The starting design is an antibody Fv set against a thioredoxin-like fold domain-containing protein from Eubacteriales. Nothing here has been measured: every structure and outcome is a computed prediction.

Target: MKEILMMKLESCPYCHQALDMMEELKREQPEYKNIPVKMVNEDEDTELSESLDYWYVPTFYVDGKKLHEGVPTKEKIKKVFEGALKE

Starting design: VH: EVQLVQSGAEVKKPGSSVKVSCKASGGTFRKHLFSWVRQAPGQGLEWMGGILLLIEALNYAQKFQGRVTITADESTSTAYMELSSLRSEDTAVYYCARLDPELGFRTSWGQGTLVTVSS VL: NFMLTQPHSVSESPGKTVTISCTRSSGNIRRKFLYWYQQRPGSAPTTVIYRGDKRPSGVPDRFSGSIDSSSNSASLTISGLKTEDEADYYCQSIDPNTAAAVFGGGTKLTVL

Predicted complex (target, then binder):
Amino acid sequence: MKEILMMKLESCPYCHQALDMMEELKREQPEYKNIPVKMVNEDEDTELSESLDYWYVPTFYVDGKKLHEGVPTKEKIKKVFEGALKE
Amino acid sequence: EVQLVQSGAEVKKPGSSVKVSCKASGGTFRKHLFSWVRQAPGQGLEWMGGILLLIEALNYAQKFQGRVTITADESTSTAYMELSSLRSEDTAVYYCARLDPELGFRTSWGQGTLVTVSS
Amino acid sequence: NFMLTQPHSVSESPGKTVTISCTRSSGNIRRKFLYWYQQRPGSAPTTVIYRGDKRPSGVPDRFSGSIDSSSNSASLTISGLKTEDEADYYCQSIDPNTAAAVFGGGTKLTVL
């Protein structure tokens, strides 16, 4: 399984919604609990943020491939977890 | 270079709607971020909303929520902005702007569409 | 949400150098999201700087952009001022929380 990189901001409402959805998915499918998630605040790591091709938070990457950007849904976040399991 | 050609000027009555088109030539339409920006006489630039088909992003400025509808037709490479319930304060030049993330985030502007709302 | 603040107006003589500032109110100013537009009266805006310091083709090299992280600001510098540079100048960024474009209030440049 691969590590998920989540780009976020501290006051980002959609980032909070995504985190809530991730916790719901982990309760429904416990194998998602084993997937490592690195959460990076773009204001705390400006260099990493400048190197990445996103516009909108939250944004999720697996192996450098962007799997989600912007307004989350539970279905879209599930696809991010599945992308990390397949690789 | 990509060119953006907008529909012509319109004169509208209060309470009506206007739909402005923006036809893009060149590049891959679905990969471009199209923004709508207006400028009232003597005022600055005001963002209204934007669409990016590739990631299914569609966002509106809170001020225009409920009155603006932004759409895009990939088959004709045309973006649209419709503003309803027009008021005299909506008299402005309406611009479309295009940004290509793959070409280093360059921005191109349409020529502008004057919409006049007469009381 | 953040705001971008520009001076209302600046003026300078032909041949001289002017700098227009653009200060972000909260969060870090971002080079990849920083644009400068020139707008002459009666005309559409045109891009003179993108990604903080890049020039589109056709924009003279006397136009330059920079970012100062310590003051959380961007600058547009125009050297060798010409009377044709007299215009309104806008900075713009993108708010990653909403994907919204955020414009500065604009700066009127007068070339005396």
């Amino acid at each position: 399984m691969k590590e998920i990189l989540m780009m976020k901001l501290e006051s980002c409402p959609y980032c909070h919604q995504a985190l809530d959805m991730m916790e719901e998915l982990k309760r429904e499918q416990p194998e998602y609990k084993n997937i490592p998630v690195k959460m990076v605040n773009e204001d705390e790591d400006t260099e990493l943020s400048e190197s990445l091709d996103y516009w909108y938070v939250p944004t999720f990457y697996v192996d450098g491939k962007k799997l989600h950007e912007g307004v989350p849904t539970k279905e879209k976040i599930k696809k991010v977890f599945e992308g990390a399991l397949k690789e | 270079e990509v060119q953006l050609v907008q529909s012509g000027a319109e004169v509208k009555k209060p309470g009506s709607s206007v739909k402005v088109s923006c036809k893009a030539s060149g590049g891959t339409f679905r990969k471009h971020l199209f923004s709508w920006v207006r400028q009232a006489p003597g005022q600055g630039l005001e963002w209204m909303g934007g669409i990016l088909l590739l990631i299914e992003a569609l966002n509106y400025a809170q001020k225009f929520q409920g009155r603006v509808t932004i759409t895009a037709d990939e088959s004709t490479s045309t973006a649209y902005m419709e503003l309803s319930s027009l008021r005299s304060e909506d008299t402005a030049v309406y611009y479309c702007a295009r940004l290509d993330p793959e070409l280093g985030f360059r921005t191109s502007w349409g020529q502008g569409t004057l919409v006049t709302v007469s009381s | 949400n953040f705001m971008l603040t520009q001076p209302h107006s600046v003026s300078e003589s032909p041949g001289k150098t002017v700098t227009i500032s653009c200060t972000r109110s909260s969060g870090n100013i971002r080079r990849k999201f920083l644009y400068w537009y020139q707008q002459r009266p009666g005309s559409a805006p045109t891009t003179v700087i993108y990604r903080g310091d890049k020039r589109p083709s056709g924009v003279p090299d006397r136009f330059s952009g920079s970012i100062d992280s310590s003051s959380n600001s961007a600058s547009l510098t125009i050297s060798g001022l010409k009377t044709e540079d007299e215009a309104d100048y806008y900075c713009q960024s993108i708010d990653p929380n909403t994907a919204a474009a955020v414009f500065g209030g604009g700066t009127k440049l007068t070339v005396l």

Binder residues carry H: or L: for the heavy or light chain, and target residues have no prefix. Numbering runs sequentially along each chain.

The Fv gathers around a target loop containing Trp55, Tyr56 and Val57. H:Leu99, H:Pro101, H:Phe105, L:Phe33 and L:Ile94 surround Trp55, while H:Asn59 hydrogen-bonds to Tyr56 and L:Pro96 pairs backbone to backbone with Val57. CDR-L1 follows an acidic helical stretch, where L:Arg30 forms salt bridges with Glu42 and Glu50. In CDR-H2, H:Ile55 rests against Glu69. Each step is made on the incumbent, the best design so far, and compared with it.

## Step 1: L:Lys32Ile

With L:Lys32Ile in CDR-L1, predicted affinity falls sharply, and the starting design stays. The lysine hydrogen-bonds to the backbone of Ser49, Leu52 and Tyr54 and also contacts Glu50. The variant cannot be placed reliably on the target. Isoleucine has no amine to offer backbone carbonyls, so the swap probably removes an anchor.

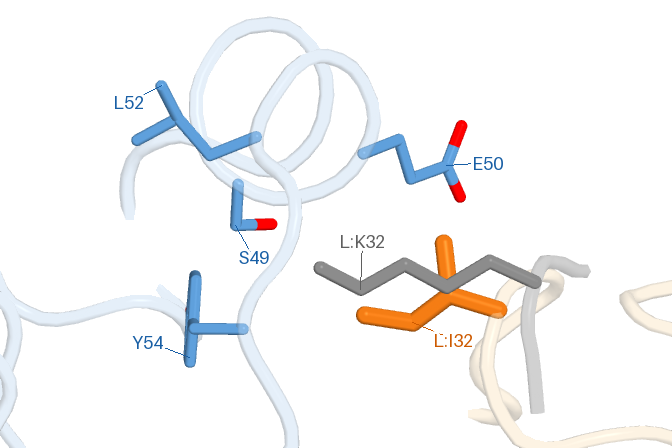
L:Lys32Ile near Ser49, Glu50, Leu52 and Tyr54, with the old side chain gray, the new one orange and the target's residues blue. In every panel, a dashed line is a polar contact in that particular model; the description keeps to bonds found in a majority of the models.

## Step 2: H:Asn59Tyr

H:Asn59Tyr in CDR-H2 makes predicted affinity fall and is dropped. The asparagine hydrogen-bonds to Tyr56, whereas the tyrosine variant yields no dependable binding geometry. Its ring may be too large for the same spot.

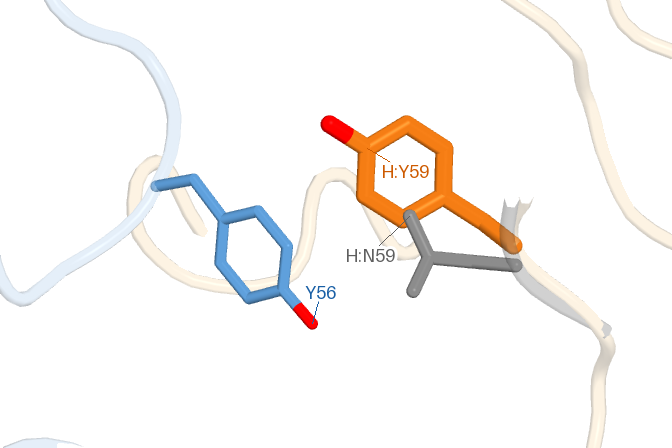
H:Asn59Tyr beside Tyr56, with the variant laid onto the earlier design's pose.

## Step 3: H:Ile55Phe and L:Asp95Arg

When H:Ile55Phe in CDR-H2 is paired with L:Asp95Arg in CDR-L3, predicted affinity rises, and both swaps enter the incumbent. Where isoleucine touches Glu69, phenylalanine lies against Tyr14, Tyr56, Gly70 and Val71, a patch suited to an aromatic ring. The aspartate only grazes Trp55, but arginine hydrogen-bonds to that residue's backbone and forms a salt bridge with Glu42.

The Fv also shifts, bringing H:Phe105 onto Tyr56 and giving up a few light-chain contacts, including that of L:Phe33 with Tyr54. Either swap could contribute, and this step does not separate them.

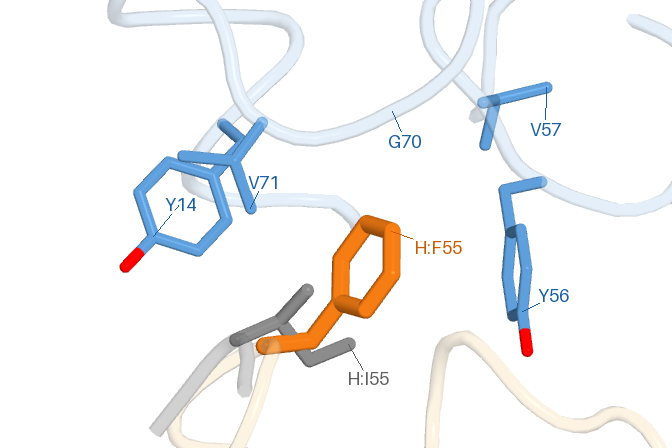
H:Ile55Phe among Tyr14, Tyr56, Gly70 and Val71, with the old binder laid onto the new pose.

## Step 4: L:Asn97Gln

L:Asn97Gln in CDR-L3 brings a rise in predicted affinity and is carried forward. Both amides touch Tyr56 and hydrogen-bond to the Val57 backbone, though glutamine no longer presses against Val57. Elsewhere, the H:Phe55 backbone gains a hydrogen bond to Tyr14, and L:Arg30 settles against Glu50. The extra methylene may preserve the Val57 bond while letting other loops seat better.

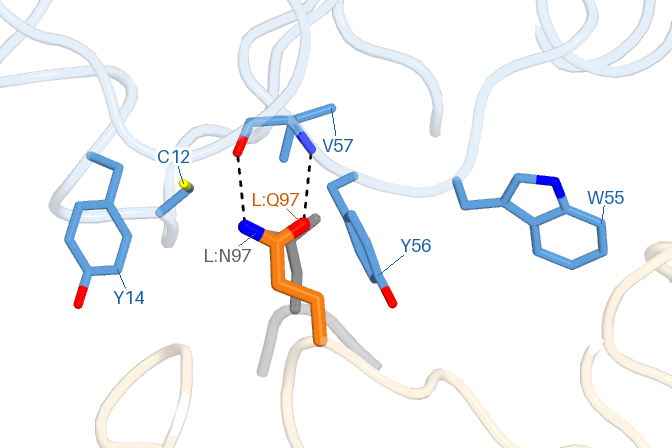
L:Asn97Gln with Cys12, Tyr14, Trp55, Tyr56 and Val57.

## Step 5: L:Asn28Tyr and L:Arg30Leu

Two CDR-L1 swaps, L:Asn28Tyr and L:Arg30Leu, together lower predicted affinity, so neither is kept. Tyrosine still touches Thr46 but lacks the asparagine's hydrogen bond to it. Leucine remains against Thr46 and Glu50, without the arginine's hydrogen bond to Ser49 or salt bridge with Glu50. Nonpolar contact seems a poor substitute on this polar helix.

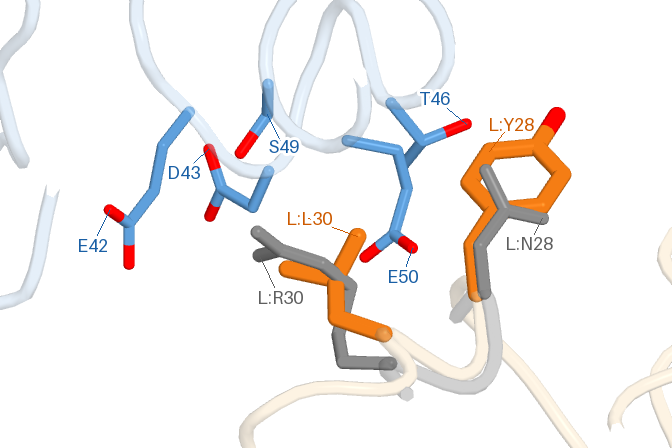
L:Asn28Tyr and L:Arg30Leu along Glu42, Asp43, Thr46, Ser49 and Glu50.

## Step 6: H:Phe55Ile and L:Lys32Met

After H:Phe55Ile and L:Lys32Met, predicted affinity falls steeply, and the incumbent stands. The pair removes both the ring that lies against Tyr14, Tyr56, Gly70 and Val71 and the amine that bonds to the Leu52 and Tyr54 backbone. No trustworthy arrangement of the complex emerges. Methionine has roughly lysine's shape without its charge, so the result fits step 1, although the lost ring may share the blame.

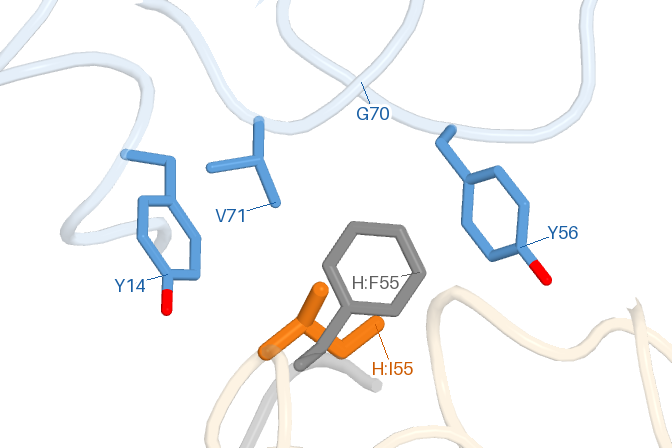
H:Phe55Ile facing Tyr14, Tyr56, Gly70 and Val71.

## Step 7: L:Asn28Tyr

On its own, L:Asn28Tyr leaves predicted affinity about level and is not adopted. Tyrosine again touches Thr46 without hydrogen-bonding to it, and L:Arg30 loses its own Thr46 contact. That hydrogen bond appears dispensable, which points to L:Arg30Leu as the costly part of step 5.

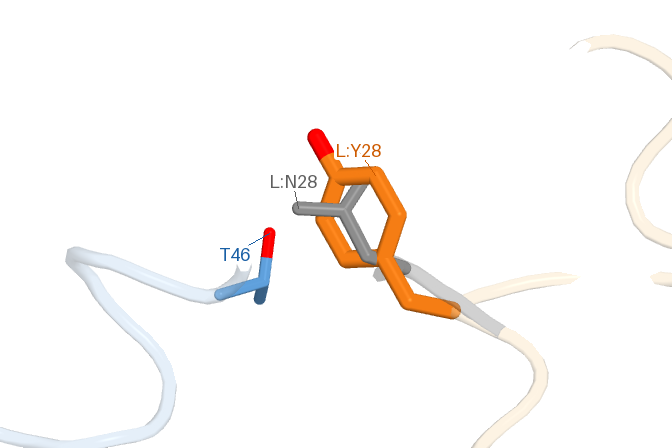
L:Asn28Tyr next to Thr46.

## Step 8: H:Phe55Leu and L:Arg30Lys

With H:Phe55Leu and L:Arg30Lys, predicted affinity is essentially unchanged, and the incumbent remains. Leucine keeps the Tyr14 and Tyr56 contacts but does not reach Gly70 or Val71, and H:Leu54 replaces H:Phe105 against Tyr56. Lysine retains the Ser49 hydrogen bond and trades the Glu50 salt bridge for bridges to Glu42 and Asp43. Both conservative swaps may be tolerated, or one may offset the other.

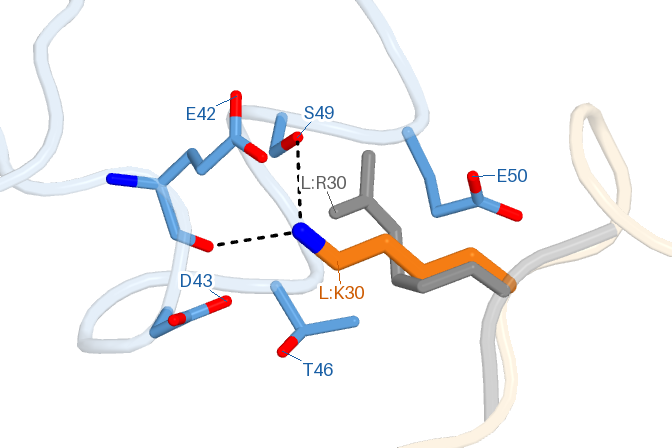
L:Arg30Lys with Glu42, Asp43, Thr46, Ser49 and Glu50.

## Step 9: L:Arg30Asp and L:Gln97Phe

Combining L:Arg30Asp with L:Gln97Phe produces a large fall in predicted affinity, and both are discarded. Aspartate loses the bonds to Ser49 and Glu50 and sets a negative charge against that glutamate. Phenylalanine touches Leu9, Tyr56 and Val57, and its backbone bonds to Ser11, but the hydrogen bond to the Val57 backbone is gone. Charge repulsion and the missing bonds are both plausible causes.

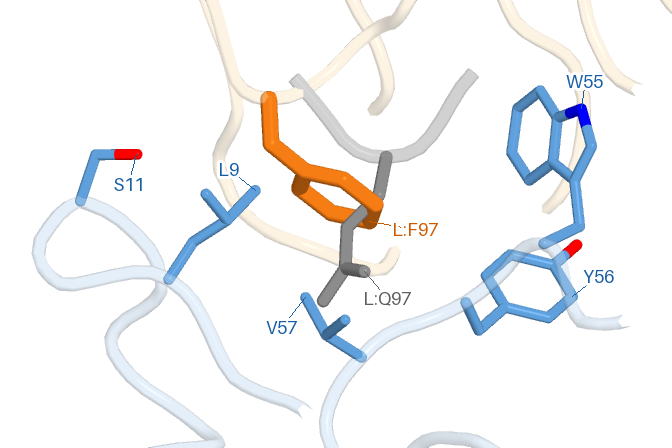
L:Gln97Phe near Leu9, Ser11, Tyr56 and Val57, with the old binder laid onto the new pose.

## Step 10: L:Arg95Tyr

L:Arg95Tyr lowers predicted affinity, so the arginine stays. Its salt bridge with Glu42 and hydrogen bond to the Trp55 backbone disappear, and tyrosine finds no lasting contact in return. This single swap suggests that the arginine's reach and charge are useful here.

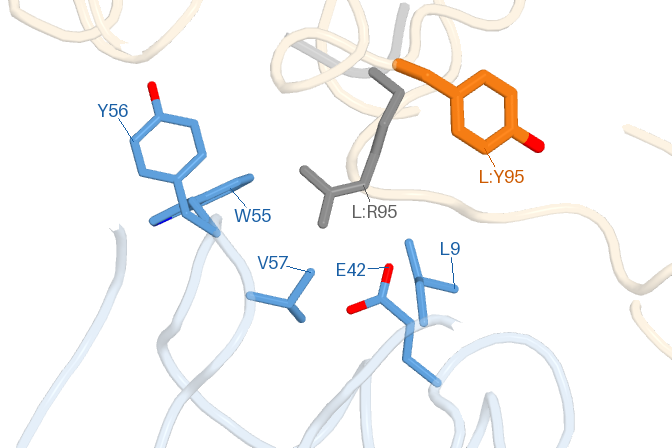
L:Arg95Tyr with Leu9, Glu42, Trp55, Tyr56 and Val57.

## Step 11: L:Arg30Leu

When L:Arg30Leu is made alone, predicted affinity falls, and the swap is set aside. Leucine lies against Thr46 and Glu50 as arginine does, but cannot bond to Ser49 or pair with the Glu50 charge. L:Asn28 also loses its hydrogen bond to Thr46. Read with steps 5 and 7, this suggests that polarity matters more at L:30 than at L:28.

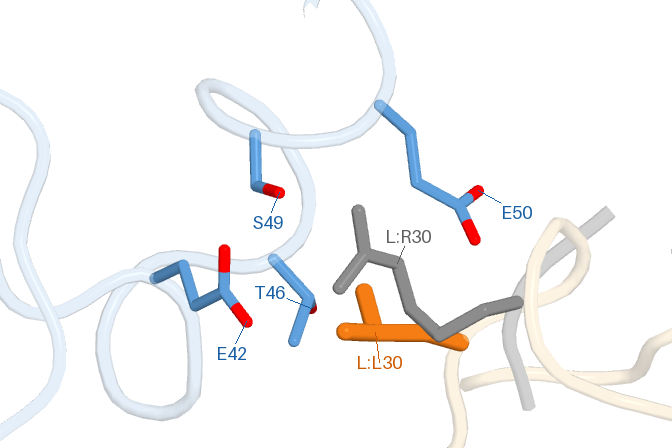
L:Arg30Leu beside Glu42, Thr46, Ser49 and Glu50.

## Step 12: L:Arg30Lys and L:Lys32Glu

L:Arg30Lys together with L:Lys32Glu sends predicted affinity far down, leaving the incumbent in place. The variant's position is too uncertain for its contacts to be read. Lysine at L:30 appears tolerable in step 8, so suspicion rests on the glutamate, which would offer a negative charge to the Leu52 and Tyr54 carbonyls in place of a hydrogen-bond donor.

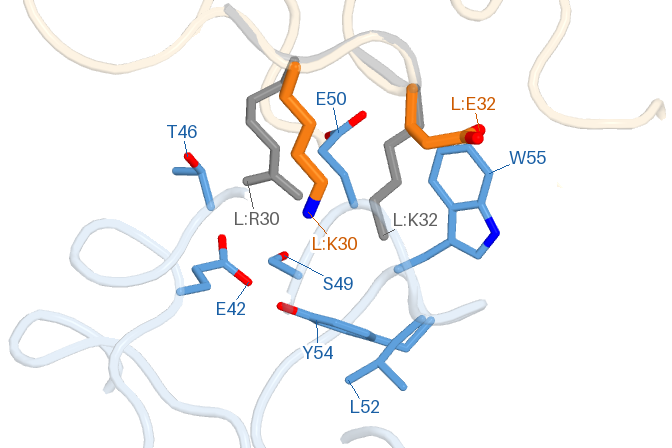
L:Arg30Lys and L:Lys32Glu near Ser49, Glu50, Leu52, Tyr54 and Trp55, with the variant laid onto the earlier design's pose.

## Step 13: H:Leu33Pro and L:Arg30Asn

With H:Leu33Pro in CDR-H1 and L:Arg30Asn, predicted affinity rises, and this design becomes the incumbent. Neither residue at H:33 makes a consistent target contact. Asparagine keeps only the Ser49 hydrogen bond, and L:Asn28 loses its bond to Thr46, while L:Arg31 closes on Glu50 and L:Phe33 on Glu42.

The contacts do not clearly explain the gain, and proline might act indirectly through loop shape. Still, the contrast with leucine suggests that bonding to Ser49 matters more at L:30 than a salt bridge.

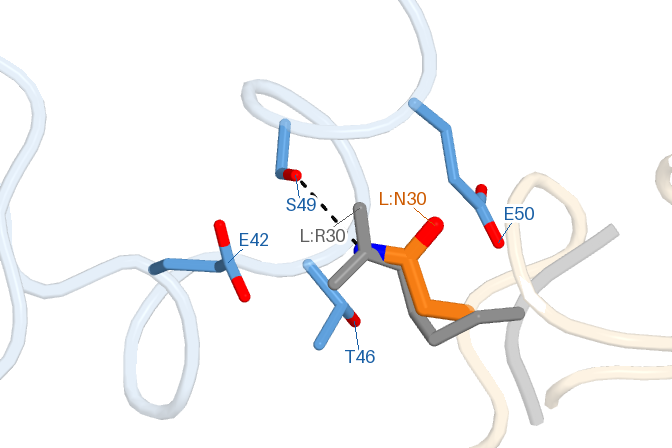
L:Arg30Asn with Glu42, Thr46, Ser49 and Glu50.

## Step 14: L:Asn30Lys and L:Gln97Ile

L:Asn30Lys and L:Gln97Ile cause a steep fall in predicted affinity and are not retained. Lysine bridges to Asp43 and touches Thr46, but this time misses Ser49. Isoleucine touches Val57 without bonding to its backbone and leaves Tyr56. New contacts form elsewhere, while H:Phe55 loses its Tyr14 hydrogen bond and its Val71 contact. The two lost amides may help hold the Fv in register.

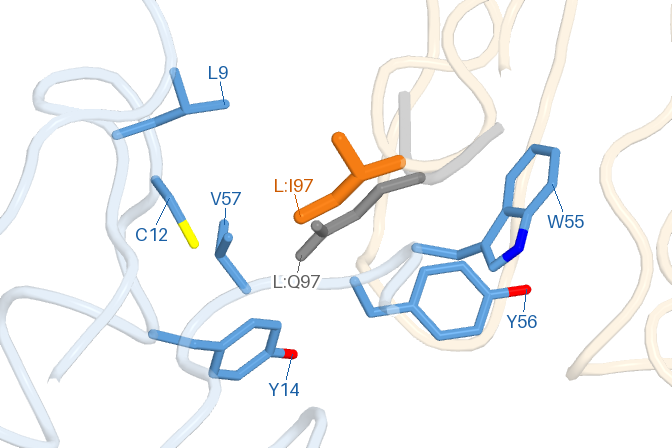
L:Gln97Ile near Leu9, Tyr14, Tyr56 and Val57.

## Step 15: L:Phe33Tyr and L:Gln97His

For L:Phe33Tyr in CDR-L1 plus L:Gln97His, predicted affinity falls a long way, and the incumbent holds. Tyrosine keeps the ring's contacts with Glu42 and Trp55 and adds a hydrogen bond to Glu42. Histidine touches Leu9 and Val57 but gives up Tyr56 and the Val57 backbone bond. Hydrogen bonds from H:Phe55 to Tyr14 and from L:Arg95 to Trp55 also vanish. Histidine looks the likelier cause, though it is not tested alone.

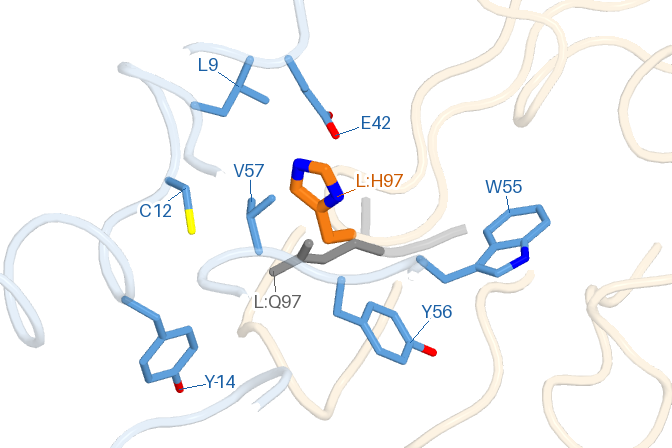
L:Gln97His with Leu9, Tyr14, Glu42, Trp55, Tyr56 and Val57.

## Step 16: H:Phe55Trp and L:Gln97Trp

H:Phe55Trp and L:Gln97Trp make predicted affinity fall sharply, and both are rejected. H:Trp55 keeps Tyr56, Gly70 and Val71 but loses Tyr14. L:Trp97 lies against Tyr14 and Tyr56 and loses Val57 altogether. The two bulky rings may crowd this site, and once again the Val57 backbone bond is missing.

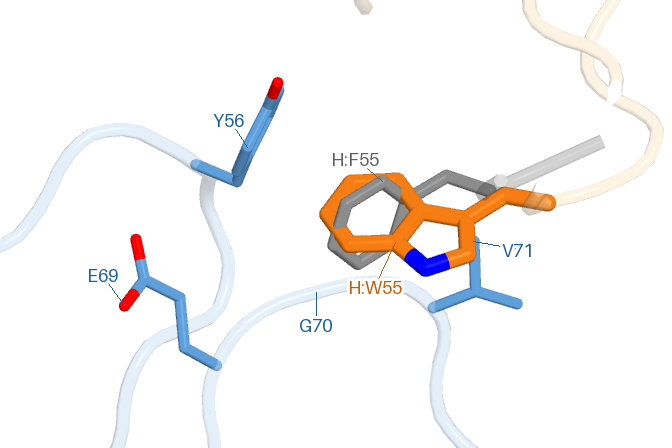
H:Phe55Trp near Tyr56, Glu69, Gly70 and Val71, with the old binder laid onto the new pose.

## The resulting design

The best design is the incumbent from step 13, with predicted affinity far above the start and a confidently modelled interface. It carries H:Leu33Pro, H:Ile55Phe, L:Arg30Asn, L:Asp95Arg and L:Asn97Gln.

Final design: VH: EVQLVQSGAEVKKPGSSVKVSCKASGGTFRKHPFSWVRQAPGQGLEWMGGILLLFEALNYAQKFQGRVTITADESTSTAYMELSSLRSEDTAVYYCARLDPELGFRTSWGQGTLVTVSS VL: NFMLTQPHSVSESPGKTVTISCTRSSGNINRKFLYWYQQRPGSAPTTVIYRGDKRPSGVPDRFSGSIDSSSNSASLTISGLKTEDEADYYCQSIRPQTAAAVFGGGTKLTVL

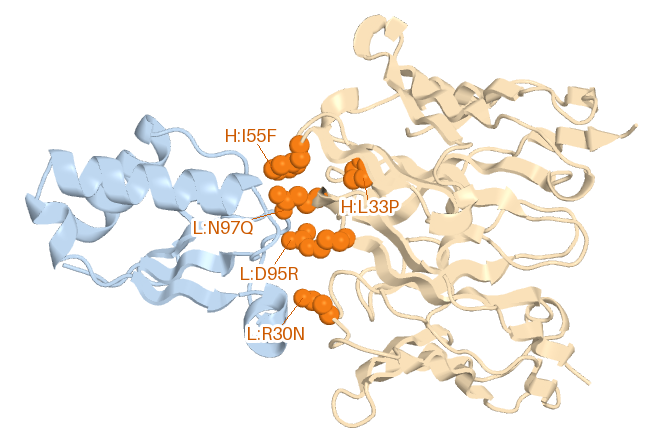
The whole final complex, with the target pale blue, the binder pale orange and the side chains that differ from the start as orange spheres.

## What this target wants

The predictions favor side chains that hydrogen-bond to the target's exposed backbone: lysine at L:32 for Ser49, Leu52 and Tyr54, arginine at L:95 for Trp55, with a salt bridge to Glu42 as well, and glutamine at L:97 for Val57. At L:30 they favor a polar residue that reaches Ser49, and it need not be charged. Rings complete the interface, with H:Phe55 against Tyr14, Tyr56, Gly70 and Val71, and H:Phe105 and L:Phe33 against Trp55. Leucine may also serve at H:55, and L:28 tolerates tyrosine.

The predictions argue against losing the amine at L:32, against leucine or probably aspartate at L:30, and against tyrosine at L:95 or H:59. Every design with a nonpolar or aromatic residue at L:97 fares far worse, although each also carries a second swap. On this surface, added bulk generally does not repay the loss of a well-placed hydrogen bond.